# Fitting two helices to a charged surface on a tRNA methyltransferase

A surface that mixes aromatic rings with acidic and basic side chains asks two things of a binder. It must cover the greasy patches, and it must give the neighbouring charges a partner or leave them in water. That was the problem posed by this site on tRNA 5-hydroxyuridine methyltransferase from Eubacteriales.

Target sequence: MNEFARITSFVRSMAKEDAGALGELYRDAVKHGVPVIRPEARELLKTQLLLKKPKRVLEIGTAVGYSSIYMTGFLSEDAQITTLELSEERTAEARTNIKQLGKEMQIQVICGDAAETLKELPDDTYEFAFVDAAKAQYIYYLPDVLRVLKPGGVIVSDNILQEGEVLESHFLVEKRNRTIHDRMREYLYVLTHDDRLETAILPVGDGMAISVVRELCKESVL

Starting minibinder, 94 residues: NLEEIREIIEEIVEDMMELIEDFLEQVKELLEEMKEEAMELAEEYAETGDEKILEKILRLLLEYKHQIVYKAQFLAMRLIEGVNEMIKRIKKLQ

This is the structural model for those sequences.
Amino acid sequence: MNEFARITSFVRSMAKEDAGALGELYRDAVKHGVPVIRPEARELLKTQLLLKKPKRVLEIGTAVGYSSIYMTGFLSEDAQITTLELSEERTAEARTNIKQLGKEMQIQVICGDAAETLKELPDDTYEFAFVDAAKAQYIYYLPDVLRVLKPGGVIVSDNILQEGEVLESHFLVEKRNRTIHDRMREYLYVLTHDDRLETAILPVGDGMAISVVRELCKESVL
Amino acid sequence: NLEEIREIIEEIVEDMMELIEDFLEQVKELLEEMKEEAMELAEEYAETGDEKILEKILRLLLEYKHQIVYKAQFLAMRLIEGVNEMIKRIKKLQ
């Protein structure tokens, strides 16, 4: 048996299960093949929320609304989540789930292409961003995510290791797969080399990156 | 082993050259995007006189500078990986 798989299985077994209707939403999403955060990864997301205590949270990739609702459990009642979703069908489903779980006063779902809807969000407003969207798009969202985050803001990026595909250089990947592979490697490169950020990459779930916007980063204008 | 060495070098250098071509195309696209966004803000500044818009233009230019810098650094890393891959494959012929 693969040693890493045994370690992962043990860590996952220690994750808490959601109670009640949220737990039912999670199990239903898994049953129907809807992408949702893995149990061990959501525990890491939870601890980051409890440490940062953000009042304004941005999520990219609403899906059925599970992660938005999950996050409210670790935020103050006056905290607000803005979550972006491309699919009109998913948006409607997420809004229904959010209302049914009584979170409609804390979660706003914006439907549209995040490349465009991010541009409408205000500068220096959010304290925490959870990025869980199409992997080929992370690098394109990053400039706007950095723009809307305050200094000291936290970025949690999910699914960044692609089952280990990111380990291989460009030259070991089949040409038809190189575009998506290159984009994720570039995202990870920027997260770890941009002097505005401090990043840890963790092999939890399908890989998570935790980045902090440096408070000493100044871009002097005029 | 000469023909095998030649094939390794030619294949990987060709792939490295494609990375350079892709980088140039990506930077051209960034420059066009930067120009379009900056000109839209410049028109708004001309209409309103709002000094905050001028500051937005400068922030925009700095963001594109960051993007170009990191694209260049990432290209350098991938070219180095290409050279290392040639070395690795040639060593396997021994």

All structures and outcomes here were computed predictions, and none was measured in a lab.

On binder helix 1, I12, D15, M16 and L19 surrounded target F171. On helix 2, Q73, F74 and M77 covered target Y189, flanked by salt bridges. Each mutant was made from the working design, the best one up to that point.

## The Y189 patch and the outlying contacts

The first mutant combined E18→Q, L58→M, Q73→Y and F74→K, and predicted binding was much weaker. F74 had lain against target R185, E186 and Y189, but the mutant could not be placed reliably. Trading that ring for a charge may have been costly, although its effect was not isolated.

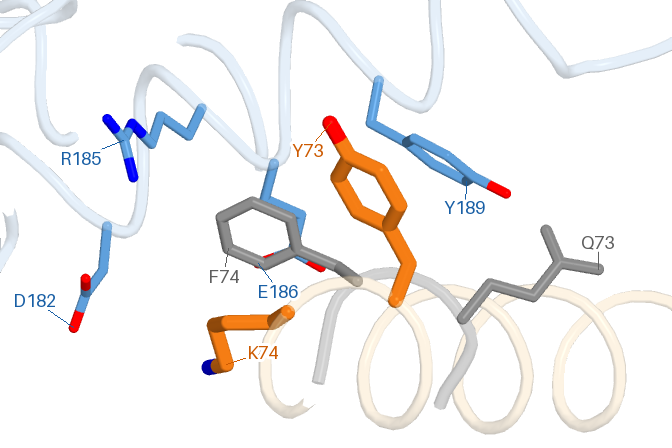
F74→K and Q73→Y, with old side chains in gray, new ones in orange, and target D182, R185, E186 and Y189 in blue. Only one of the repeated predictions is pictured each time, with dashes for its possible hydrogen bonds; the text counts only contacts that most of the models share.

L58→Y alone left predicted binding about the same. Leucine had touched target V221 and L222, whereas tyrosine found no lasting partner, so this contact seemed dispensable. The replacement was not kept.

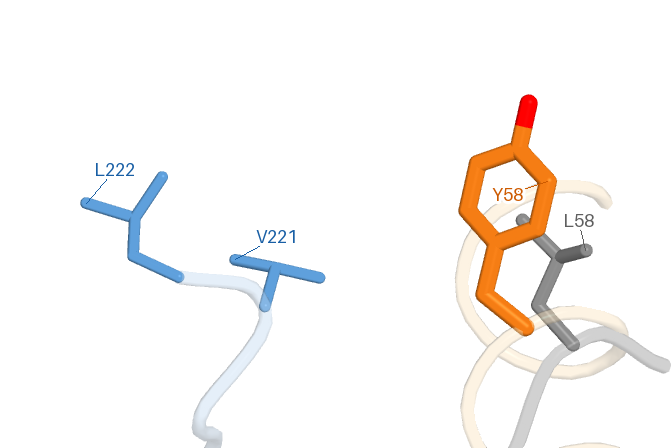
L58→Y beside target V221 and L222.

With E18→W, H66→Q, F74→R and M77→W, the modelled interface deteriorated sharply. Binder F74 and M77 had shared target Y189, while H66 had rested on target R196. No dependable binding arrangement emerged, so disruption of the Y189 patch was only a plausible explanation.

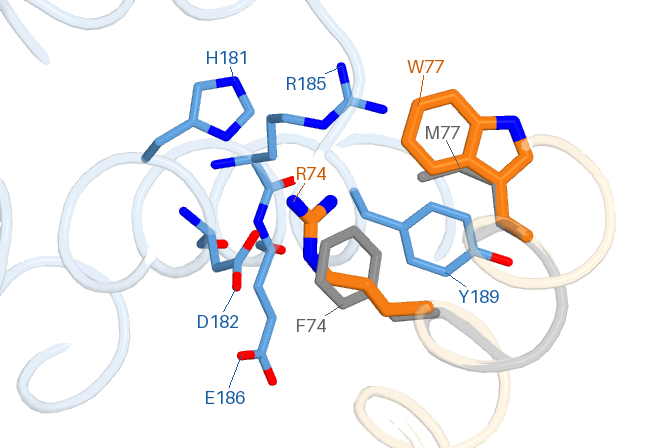
F74→R and M77→W, overlaid on the earlier design's pose, with target H181, D182, R185, E186 and Y189.

The pair M16→Y and E37→S was expected to hurt. Tyrosine met target F171 as methionine had, but serine gave up the salt bridge to target K119, and binder L58 lost its contacts. The damage could not be assigned to either replacement.

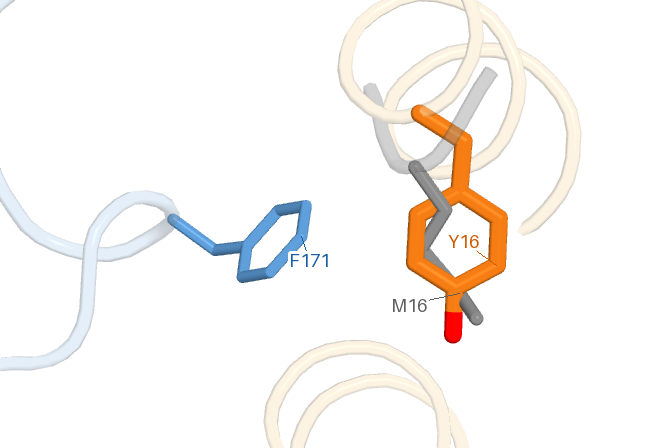
M16→Y next to target F171.

E18→D with E37→R made little predicted difference. A glancing contact with target K175 disappeared, as did the bridge to target K119. That bridge therefore looked unimportant, and an unlikely sole cause of the previous result. The starting sequence remained the working design.

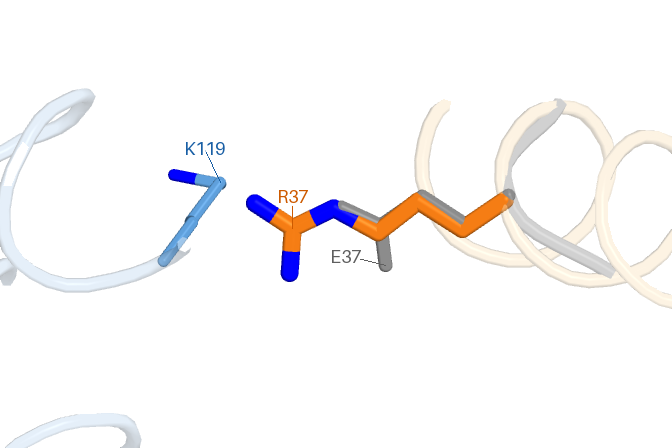
E37→R and target K119.

Combining I12→Y, E18→Q, K71→Y and G82→F was predicted to weaken binding greatly. Binder I12 had pressed against target F171, G82 had grazed it, and K71 had paired with target E186. The new rings may have crowded one patch while removing a charge pair from the other, but the mutant's placement was too uncertain to tell.

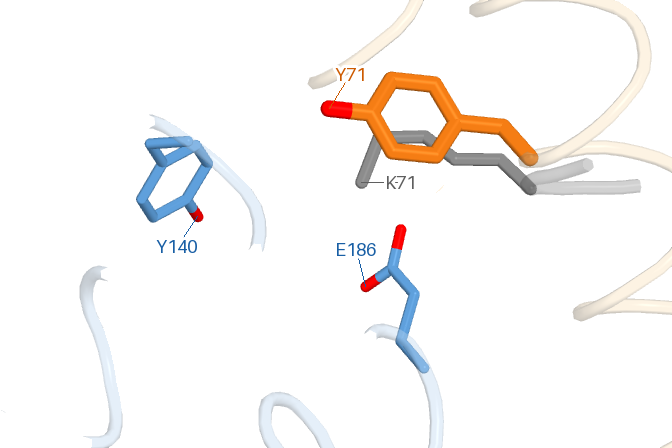
K71→Y with target Y140 and E186.

## The D194 loop and the charges along helix 2

With Y70→N, the modelled interface improved, and this mutant became the working design. Tyrosine had leaned on target H193 and D194 and hydrogen-bonded to the backbone of D195. Asparagine instead touched target V190 and hydrogen-bonded to D194. A compact amide apparently suited this acidic loop better, even though binder L58 lost its contacts.

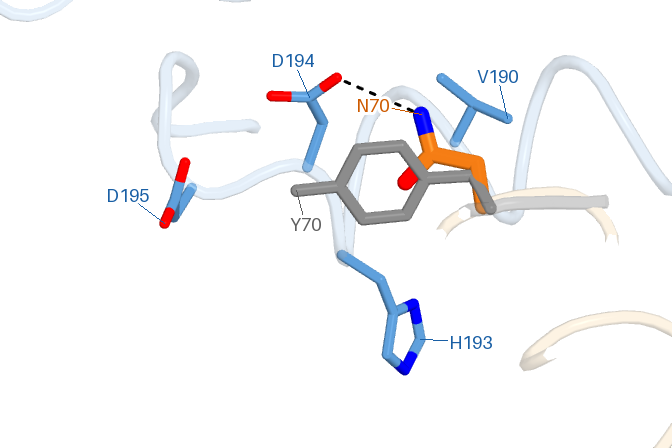
Y70→N among target V190, H193, D194 and D195.

Predicted binding was far weaker after R59→Y and H66→E. Arginine had formed salt bridges with target D123 and D124, and tyrosine held neither. Glutamate kept histidine's contact with target R196 but brought a negative charge close to D194. Lost attraction and added repulsion could both have contributed.

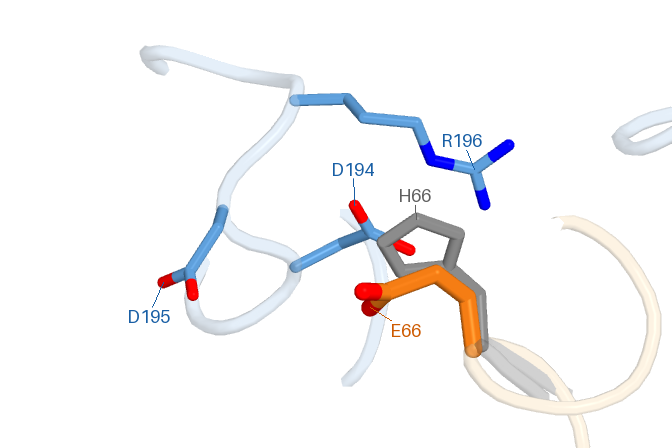
H66→E near target D194, D195 and R196.

E63→S together with R78→Q was expected to help, and both were carried forward. Serine gave up a salt bridge to target R196 and most of the contact with P143. Glutamine exchanged a salt bridge to target D182 for a hydrogen bond. The contacts did not readily explain the gain, though charges pay a price for shedding water that pairing does not always recover.

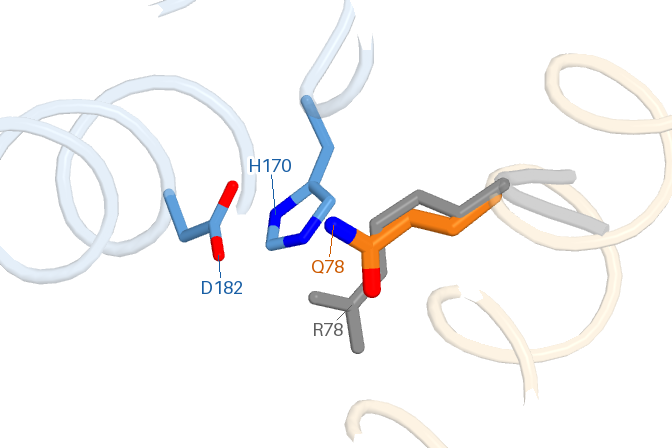
R78→Q with target H170 and D182.

N70→K was predicted to weaken binding, so asparagine stayed. Lysine touched target V190 and D194, but its hydrogen bond went to the backbone of H193. Since tyrosine had also bonded to the backbone, asparagine's short reach and bond to target D194 seemed more useful than bulk or opposite charge.

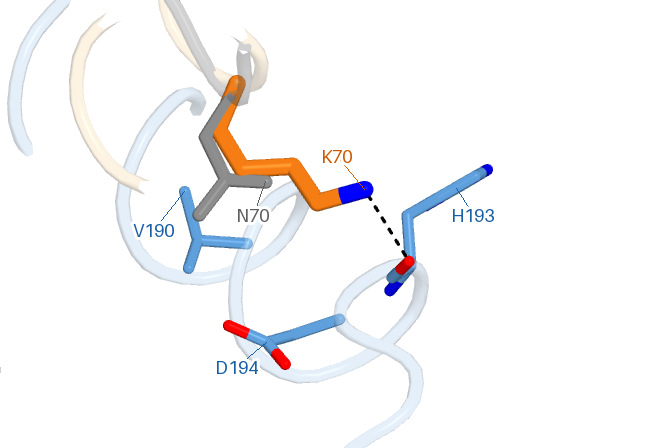
N70→K beside target V190, H193 and D194.

## Around E186 and the flanks of the site

The modelled interface deteriorated badly with K71→L and F74→E, leaving no trustworthy placement. Leucine could not reproduce lysine's salt bridge to target E186, and glutamate put an acid where phenylalanine had covered that same acidic residue. Either could have undermined the patch.

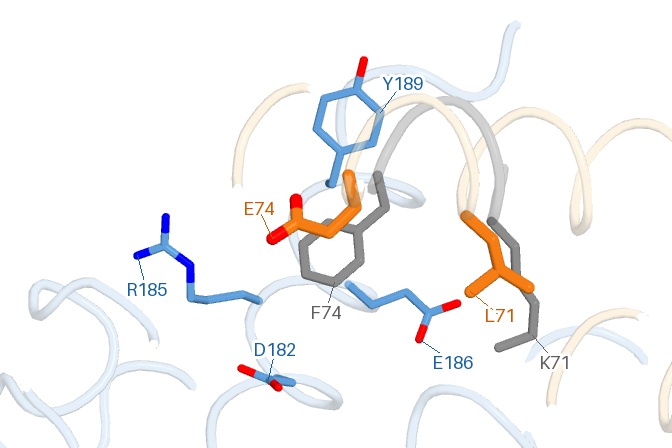
F74→E and K71→L with target D182, R185, E186 and Y189.

A mutant carrying M16→E, R59→G, K71→E and R89→K had much weaker predicted binding. Binder position 71 now faced target E186 with a like charge, and glycine lost the bridge to target D124. Binder E16 set a charge against target F171, while K89 lost faint contacts with target F171 and L172. Several likely penalties thus arrived together.

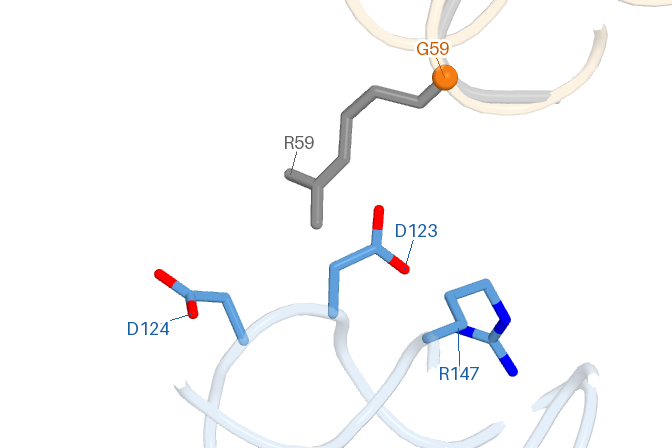
R59→G near target D123, D124 and R147.

Q67→H plus E85→L was expected to hurt and was also discarded. Histidine only brushed target P143, where glutamine had sat more closely, while leucine preserved glutamate's contact with target L172. Looser packing at the proline was one possible cause.

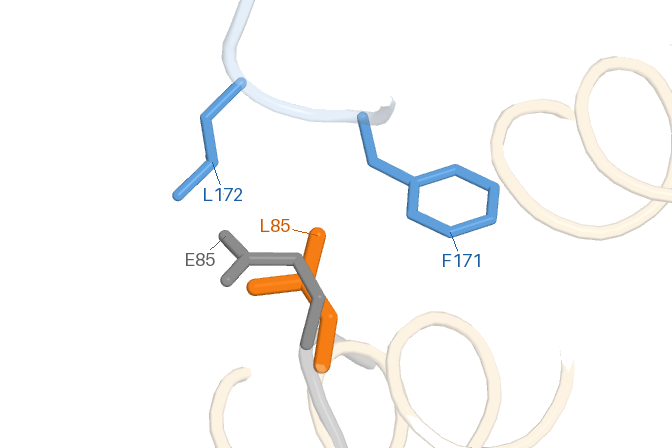
E85→L beside target F171 and L172.

## The rim of Y189 and positions beyond the interface

E33→Q, L58→Y, Q73→G and I80→K together were predicted to strengthen binding, and all entered the working design. Binder positions 33, 58 and 80 had no persistent target contact before or after. Glycine largely withdrew from target Y189, and binder R59 lost its bridge to target D124. No new contact at the replaced positions accounted for the gain.

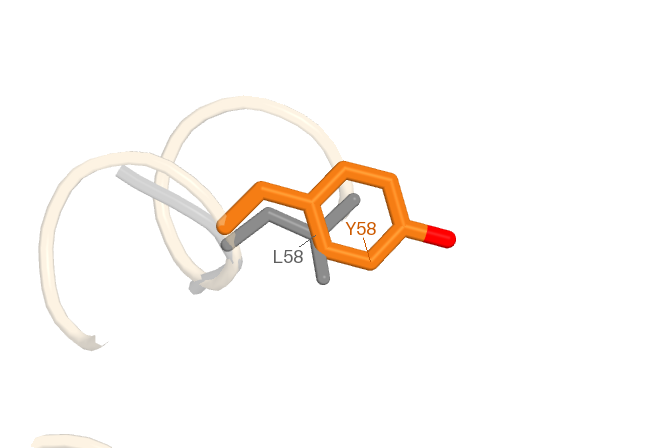
L58→Y, with no target residue close enough to be drawn.

After G73→F, predicted binding was weaker, and glycine was retained. Phenylalanine restored packing against target Y189, so more contact was not automatically useful. A large side chain here may have kept the helix from settling against the target.

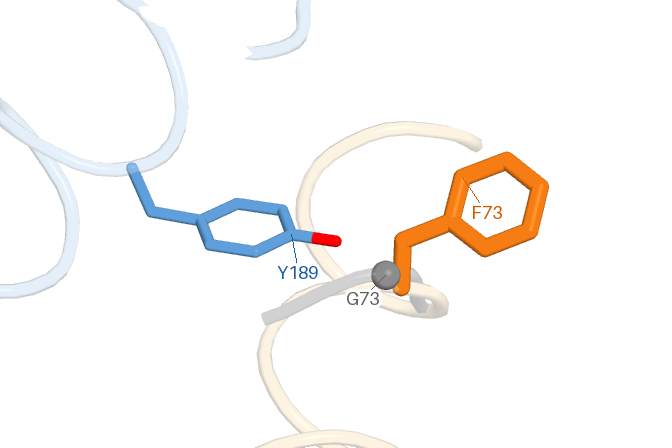
G73→F next to target Y189.

## What this target wants

The best design overall carried E33→Q, L58→Y, E63→S, Y70→N, Q73→G, R78→Q and I80→K, and its predicted binding was far stronger than that of the start.

Final sequence: NLEEIREIIEEIVEDMMELIEDFLEQVKELLEQMKEEAMELAEEYAETGDEKILEKIYRLLLSYKHQIVNKAGFLAMQLKEGVNEMIKRIKKLQ

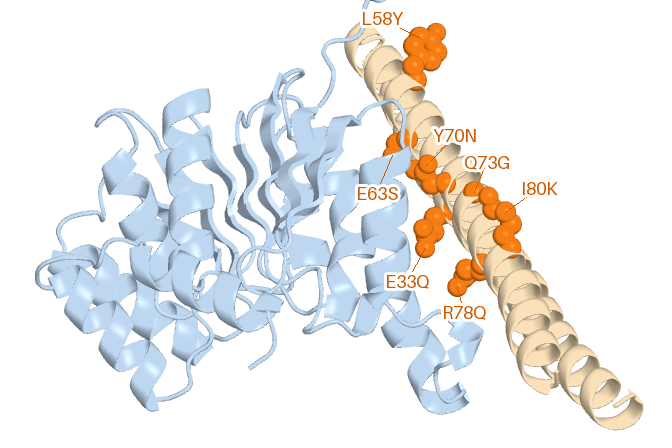
The final complex, with the target in pale blue, the binder in pale orange, and side chains that differ from the start as orange spheres.

The predictions favored a binder that covered both aromatic patches. In the confidently modelled final interface, hydrophobic I12, M16 and L19 gathered around target F171, while F74 and M77 covered target Y189. Every mutant with a charge at binder position 74 fared far worse, although each carried other replacements too.

Around those patches, the favored design matched charges. Its acidic D15 paired with target K175 and R178, E18 with target K175, and E81 with target R185. Its basic R59 and K71 paired with target D123 and E186, respectively. Binder H66 and Q67 added packing on target R196 and P143.

The clearest preferences came from single replacements: asparagine over tyrosine or lysine at binder position 70, and glycine over phenylalanine at 73. Neutral, polar S63 and Q78 were favored as a pair. The predictions argued against a bulky ring at 73 and, less directly, against charging the hydrophobic contacts or placing acids beside target E186 and D194.